Design review: a nanobody against a bacterial DUF985 domain-containing protein

A helical serine stands out in this site on a bacterial DUF985 domain-containing protein, because the starting nanobody hydrogen-bonds to it from two different loops. All structures and binding outcomes here are computed predictions, not measurements.

Target sequence: MTKNDWITQLRLEPHPVEGGYFRRAYQSDYLCDDVPYAKTARRLMTSIFYMLTDDSPIGYLHVNHADIMHYFHAGSPLRYLIVHPDGQLQRARLGANPAAGEQLQLLVKGGCWKTAILDAGQFSLLSEAVSPGFQYSDMALITGQELQTRFPALWPELKNYTKEPHDA

Starting nanobody: QVQLQESGGGLVQAGGSLRLSCAASGSSFRYSATGWYRQAPGKQRELLASIEYDGETDYADSVKDRFTISRDNAKNTVYLQINSLKPEDTAVYYCNSRRLTPGGTTEDYWGQGTQVTVSS

A model of the two together, with the target as the first chain:
């Protein structure tokens, strides 16, 4: 299946914030009221399909309150860069080939900044499961200026993966 | 920084309706959660309803049958339709904007409030 076949079959839309394409695939009917960072309930879990493409190859650097599990489905492997709260950089690849060091599943814990990059090929298709369930108020992009201030040693490598919020 | 301006309050007869507006200006409103709260004299401020950027809503049980929250992202405005008003709904109504910052902390911004008075 081509990039456009996947977009059509899964009814993917451009992601309004992070780049790439997505569709909400599941959201729990069960709610959790006791989430420390939230004033309102969260669903127990949400999940999306997510796709990076040659025309939209960057899932821009952002932080989320909740844990995110990534599941590879098809296409080229993705390169992940993950900044931990102490400033350490974790490097990982999501993909189909464990012998090449690619992971089929990749956890990014809440409070870490992550970016995903499609370096080659036409697309990479994955799912993300988020628990407690995703809401836009629980995530934030990081600007180039904020990255440089907070993680100056990482700025040269990560500067091209930052994006200004839509309002900016 | 987000600046919030409530409007649409006033005096209304019991059984009537009002539409409250929360207009936002400044940075970062688009992806914030907006909540409507109220505070009557001598009572604690209570959360009534909230709405996310993508339209996901949550309501307090006390108002879920009578109040409706909605969002117009093009106008950076959130509305609270308050129907079948009772004298007990008399309060100052506040909007709040809440989001995770890029530095990993949560910020809250509040409007000045709008008075709703329901006569019997």
């Amino acid at each position: 299946m081509t990039k456009n076949d996947w977009i059509t079959q899964l009814r993917l839309e451009p992601h309004p914030v992070e780049g790439g394409y997505f569709r909400r695939a599941y959201q729990s009917d069960y709610l959790c009221d006791d989430v420390p960072y939230a004033k309102t309930a969260r669903r127990l879990m949400t999940s999306i399909f997510y796709m990076l493409t040659d025309d939209s190859p960057i899932g821009y650097l952002h932080v989320n309150h909740a844990d995110i599990m990534h599941y590879f489905h098809a296409g080229s492997p993705l390169r992940y860069l993950i900044v931990h709260p102490d400033g350490q950089l974790q490097r990982a690849r999501l993909g189909a080939n464990p012998a090449a060091g690619e992971q089929l599943q990749l956890l990014v814990k809440g409070g870490c900044w992550k970016t995903a990059i499609l370096d080659a090929g036409q697309f990479s298709l994955l799912s993300e499961a988020v628990s407690p369930g995703f809401q836009y108020s629980d995530m934030a992009l990081i600007t180039g200026q904020e990255l440089q201030t907070r993680f100056p040693a990482l700025w040269p490598e990560l500067k091209n993966y930052t994006k200004e919020p839509h309002d900016a | 920084q987000v600046q919030l301006q409530e409007s649409g309050g006033g005096l209304v007869q019991a059984g009537g309706s009002l539409r409250l507006s929360c207009a936002a200006s400044g940075s970062s409103f688009r992806y914030s959660a907006t909540g409507w709260y109220r505070q009557a004299p001598g009572k604690q401020r209570e959360l009534l309803a909230s709405i996310e950027y993508d339209g996901e809503t949550d309501y307090a049980d006390s108002v879920k049958d009578r109040f409706t929250i909605s969002r117009d992202n093009a106008k950076n405005t959130v509305y609270l339709q308050i129907n079948s008003l009772k004298p007990e709904d008399t309060a100052v109504y506040y909007c709040n904007s809440r989001r995770l910052t890029p530095g990993g902390t949560t910020e809250d911004y509040w409007g000045q409030g709008t008075q709703v008075t329901v006569s019997s």

Numbering is sequential along each chain and follows no antibody scheme. The serine is target Ser137, and its partners are binder Glu52 in CDR2 and Leu100 in CDR3. Each variant makes one substitution in the current lead, the best design up to that point.

1. S28G removes the side chain of binder Ser28 in CDR1, whose backbone hydrogen-bonds to target Asp167. In this variant, predicted recognition of the target is better, and it becomes the current lead. Gly28 only grazes Asp167, but binder Tyr31 gains a backbone hydrogen bond with target Ser137. Glycine's flexibility may let the loop settle more favorably.

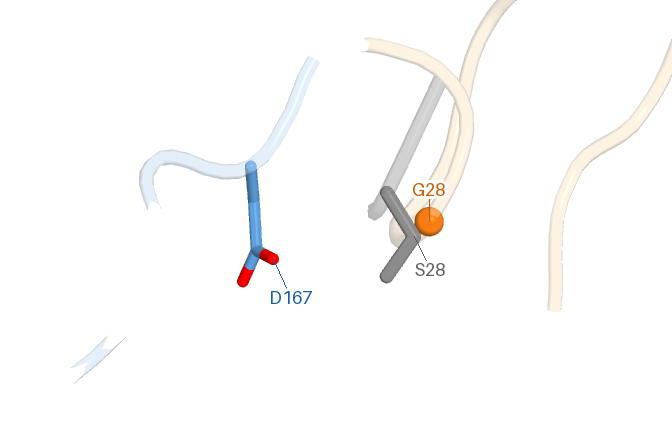
S28G beside target Asp167, with the old side chain in gray, the new residue in orange and the target in blue. Here and below, any dashes link polar atoms that lie close in one sampled model; only those that persist from model to model count as bonds in the text.

2. S27Y places an aromatic ring in CDR1, where binder Ser27 rests against target Asp167. The change is predicted to be neutral for binding and is not kept. Tyr27 meets the same aspartate, and binder Arg30 now does too, so extra contact there appears to be worth little.

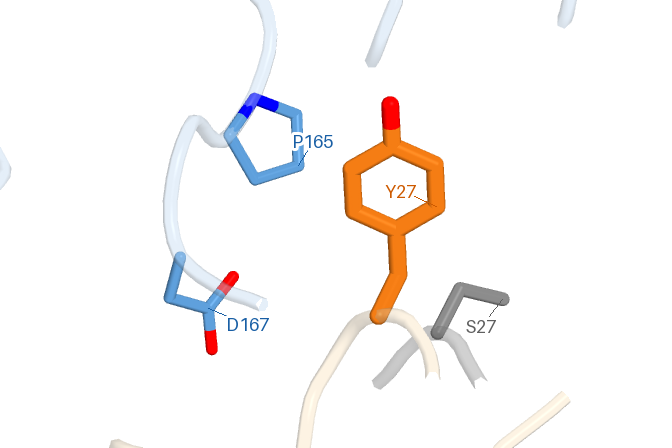
S27Y near target Pro165 and Asp167.

3. E52Y replaces binder Glu52 in CDR2, which lies against target Gln135 and hydrogen-bonds to both the backbone and side chain of Ser137. The modelled complex is far looser than with the current lead, so Glu52 stays. The variant cannot be placed reliably, leaving its contacts unknown. A bulky ring probably cannot reproduce the carboxylate's hydrogen bonds in the same space.

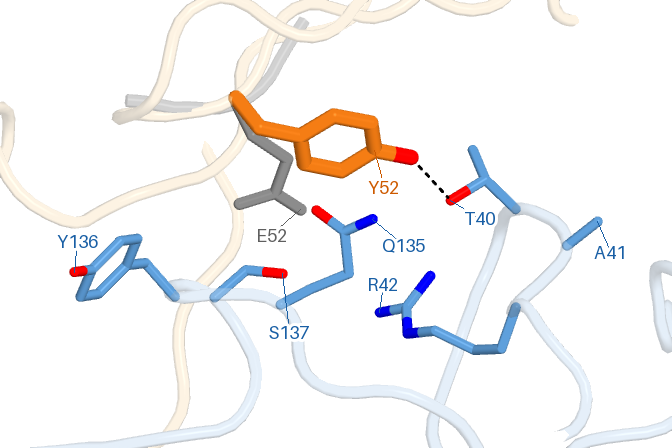
E52Y with target Thr40, Ala41, Arg42, Gln135, Tyr136 and Ser137.

4. G104F adds a phenyl ring at binder Gly104 in CDR3, which only brushes target His65 and Trp113. The result is predicted to be a better binder and becomes the current lead. Phe104 sits against target Val63, His65 and Gly111. Nearby, binder Leu100 trades target Val63 and Asn64 for Ala140, while binder Pro102 exchanges its backbone hydrogen bond to target Trp113 for packing. Burying surface that glycine left uncovered likely outweighs the losses.

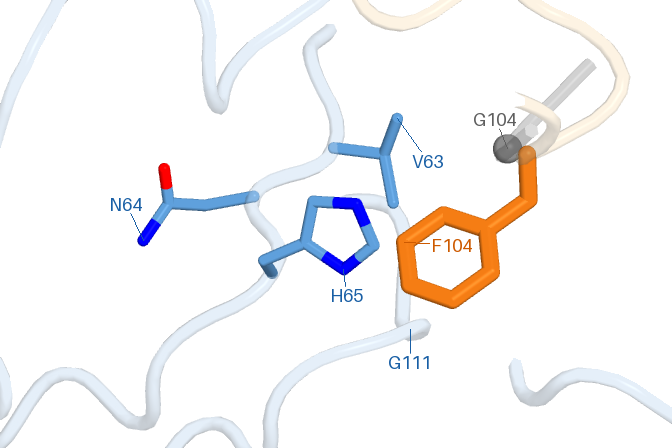
G104F with target Val63, Asn64, His65 and Gly111.

5. L100N puts an amide at binder Leu100 in CDR3, which nestles against target His65, Asp138, Met139 and Ala140 and shares a backbone hydrogen bond with Ser137. The substitution severely compromises predicted affinity and is dropped. Asn100 keeps the Ser137 bond and adds hydrogen bonds to His65 and Asp138, but leucine's packing disappears, as does the bond from binder Arg98 to target Tyr37. The new polar contacts apparently cannot replace a close fit.

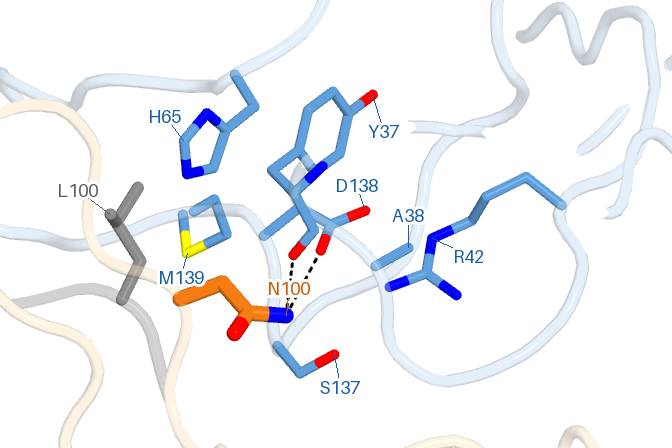
L100N with target Tyr37, His65, Ser137, Asp138 and Met139.

6. Y31L substitutes a smaller, aliphatic side chain for binder Tyr31 in CDR1, which contacts target Val17 and Leu141. Modelled recognition of the target improves, and this variant becomes the current lead. Leu31 keeps both contacts and restores the backbone hydrogen bond with target Ser137, absent in the preceding lead. Binder Arg30 also gains a hydrogen bond to the backbone of target Pro16. Leucine may suit this nonpolar patch while letting the loop sit closer.

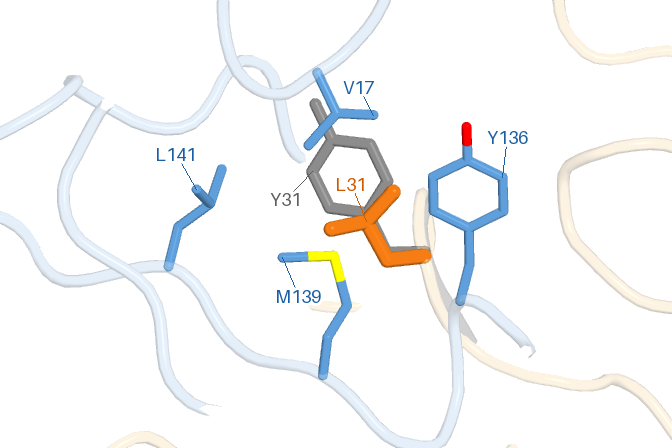
Y31L with target Val17, Tyr136, Met139 and Leu141.

7. L100P introduces proline at binder Leu100, the CDR3 residue lying across target His65 and Asp138 through Ala140. The change is expected to hurt binding badly and is discarded. Pro100 retains only the contact with target Met139, and binder Leu31 loses target Leu141. Proline has no backbone NH to donate, which plausibly explains the missing Ser137 hydrogen bond, and its ring covers less of the surface.

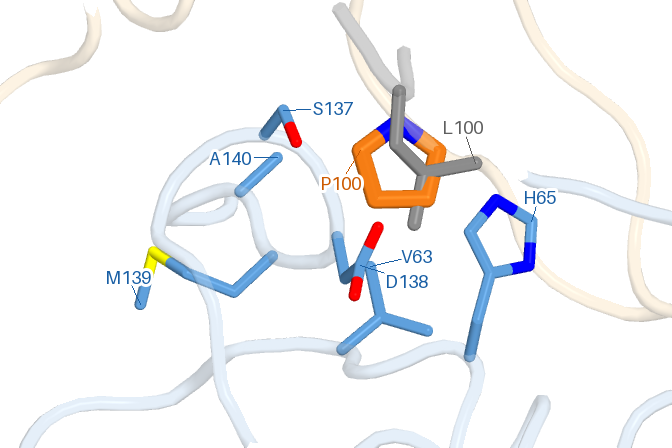
L100P with target Val63, His65 and Ser137 through Ala140.

8. T106I removes the hydroxyl and adds bulk at binder Thr106 in CDR3, now in only marginal contact with target His65. The computed complex is about as tight as with the current lead, which stays in place. Ile106 merely skims target Tyr37 and His65, probably burying too little to matter.

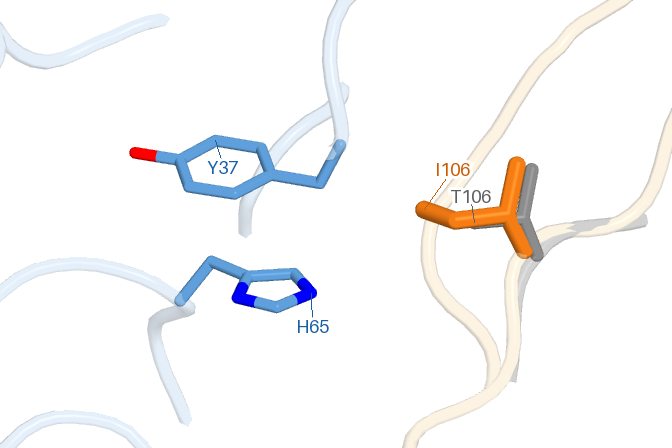
T106I near target Tyr37 and His65.

9. D58E lengthens binder Asp58 in CDR2, which leans on target Thr40. Predicted binding is on par with the current lead, and Asp58 is retained. Glu58 touches both Thr40 and Ala41 and hydrogen-bonds to the Ala41 backbone. The cost of desolvating and ordering a longer acidic side chain may cancel that gain.

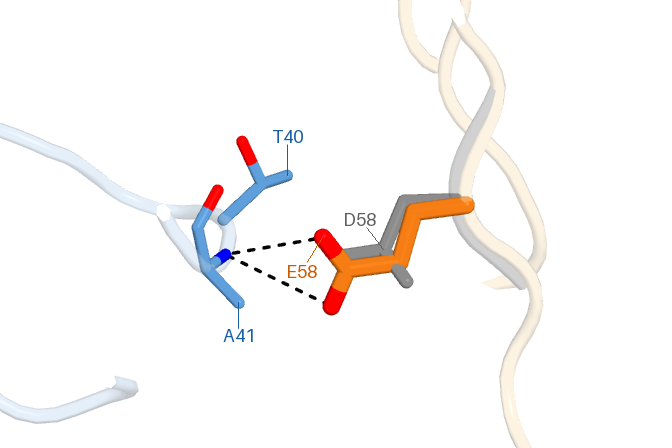
D58E beside target Thr40 and Ala41.

10. S27R brings a positive charge to binder Ser27 in CDR1, which at this stage scarcely reaches target Asp167. The substitution leaves predicted affinity about unchanged and is not carried forward. Arg27 lies against Asp167 without forming a salt bridge. As with tyrosine, touching the target's possibly mobile C-terminal end seems to add little.

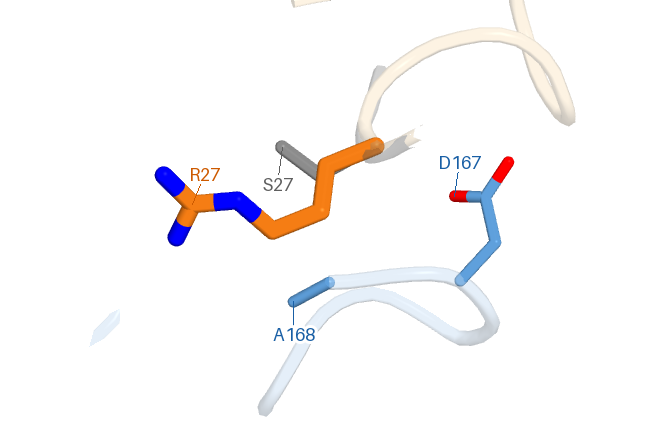
S27R near target Asp167 and Ala168.

11. L100T installs a small, branched side chain at binder Leu100, with its contacts to target His65 and Ser137 through Ala140. Predicted recognition of the target is intact but no better, so the current lead keeps leucine. Thr100 preserves all four packing partners and the backbone bond with Ser137, adding hydrogen bonds to His65 and the Ser137 backbone. Set beside asparagine, this suggests that polarity is tolerated as long as the packing survives.

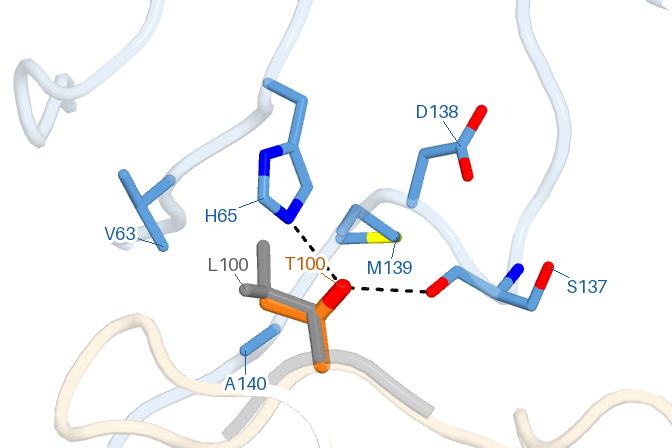
L100T with target Val63, His65 and Ser137 through Ala140.

12. Y53I takes the aromatic ring from binder Tyr53 in CDR2, which spans target Pro16, Val17 and Tyr136. The change greatly weakens modelled binding and is rejected. Ile53 reaches only Tyr136, while binder Leu31 and Asp58 lose target Leu141 and Thr40, respectively. The ring's length and flat face seem necessary to bridge the target's loop and helix, which hydrophobicity alone does not achieve.

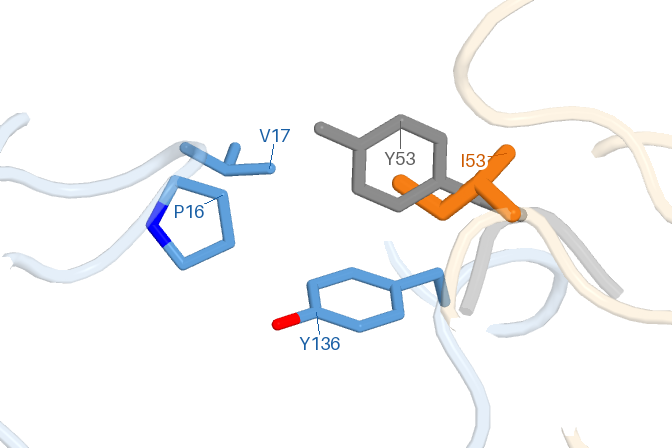
Y53I with target Pro16, Val17 and Tyr136.

13. G26M adds a long side chain at binder Gly26 in CDR1, which lightly touches target Asp167 and Ala168. The complex is predicted to be looser than with the current lead, so glycine stays. Met26 finds no lasting partner, and binder Arg30 loses its hydrogen bond to target Pro16. The penalty may arise indirectly, through a change in loop shape.

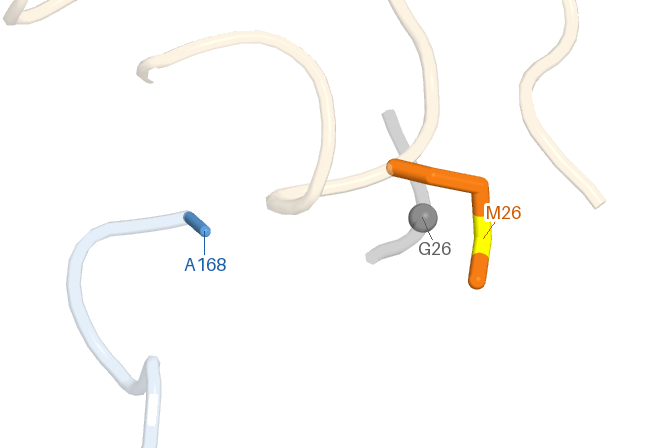
G26M near target Ala168.

14. G28L places leucine at binder Gly28, another CDR1 residue in glancing contact with target Asp167 and Ala168. This variant is expected to be a poorer binder than the current lead and is set aside. Leu28 does not consistently engage the target, and binder Leu31 loses target Leu141. Glycine's advantage over both serine and leucine suggests that backbone freedom matters more here than a side chain.

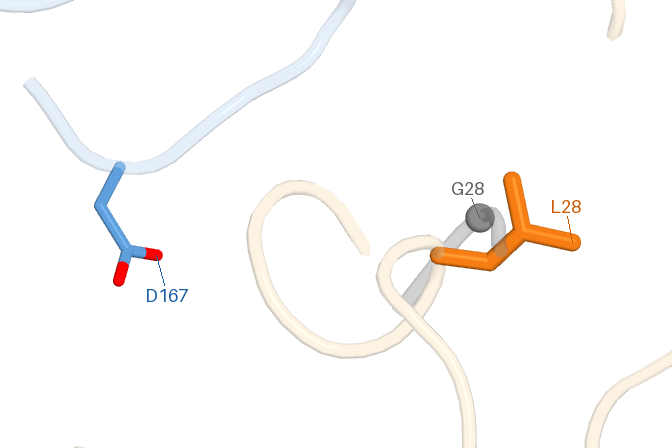
G28L near target Asp167.

15. L100H sets an imidazole ring at binder Leu100, which fits against target His65, Asp138, Met139 and Ala140. The substitution sharply reduces computed affinity, and leucine remains. His100 keeps the His65 contact and the Ser137 backbone bond, and it touches and hydrogen-bonds to target Tyr37, but it leaves Asp138 through Ala140. Binder Leu31 and Pro102 also lose target Leu141 and Glu146, respectively. As with asparagine and proline, lost packing is the likely cause.

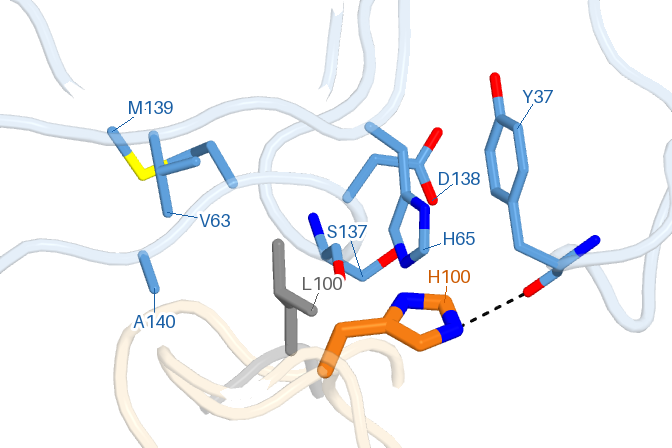
L100H with target Tyr37, Val63, His65 and Ser137 through Ala140.

The best design overall is variant 6, which carries S28G, Y31L and G104F. It is predicted to bind far better than the starting nanobody, and its interface is modelled with confidence.

Final nanobody: QVQLQESGGGLVQAGGSLRLSCAASGSGFRLSATGWYRQAPGKQRELLASIEYDGETDYADSVKDRFTISRDNAKNTVYLQINSLKPEDTAVYYCNSRRLTPGFTTEDYWGQGTQVTVSS

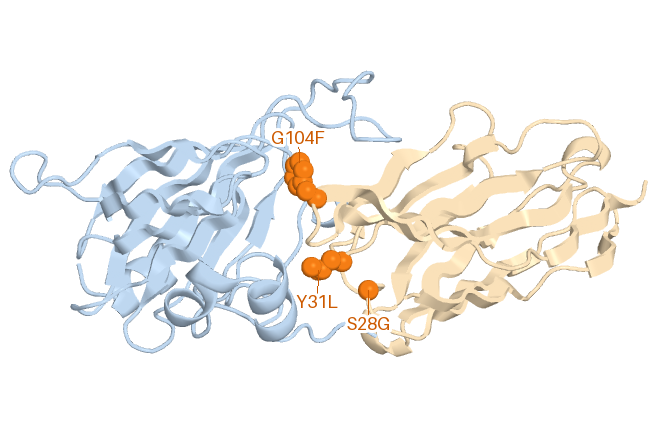
The final complex, with the target in pale blue, the binder in pale orange and side chains that differ from the start as orange spheres.

The predictions favor a binder that meets target Ser137 from all three loops, through the Glu52 carboxylate and the backbones of positions 31 and 100. Around that center they favor well-fitted packing: binder Leu31 on target Val17 and Leu141, aromatic Tyr53 across target Pro16, Val17 and Tyr136, and Phe104 over target Val63, His65 and Gly111. Binder position 100 needs a side chain that covers target His65 and Asp138 through Ala140, as leucine and threonine do, and positions 26 and 28 fare best as glycine among the residues tried.

The substitutions tested at binder positions 27, 58 and 106 bring no predicted gain. Those to avoid are tyrosine at 52, isoleucine at 53, bulky residues at 26 or 28, and asparagine, proline or histidine at 100, where new hydrogen bonds do not appear to make up for lost packing.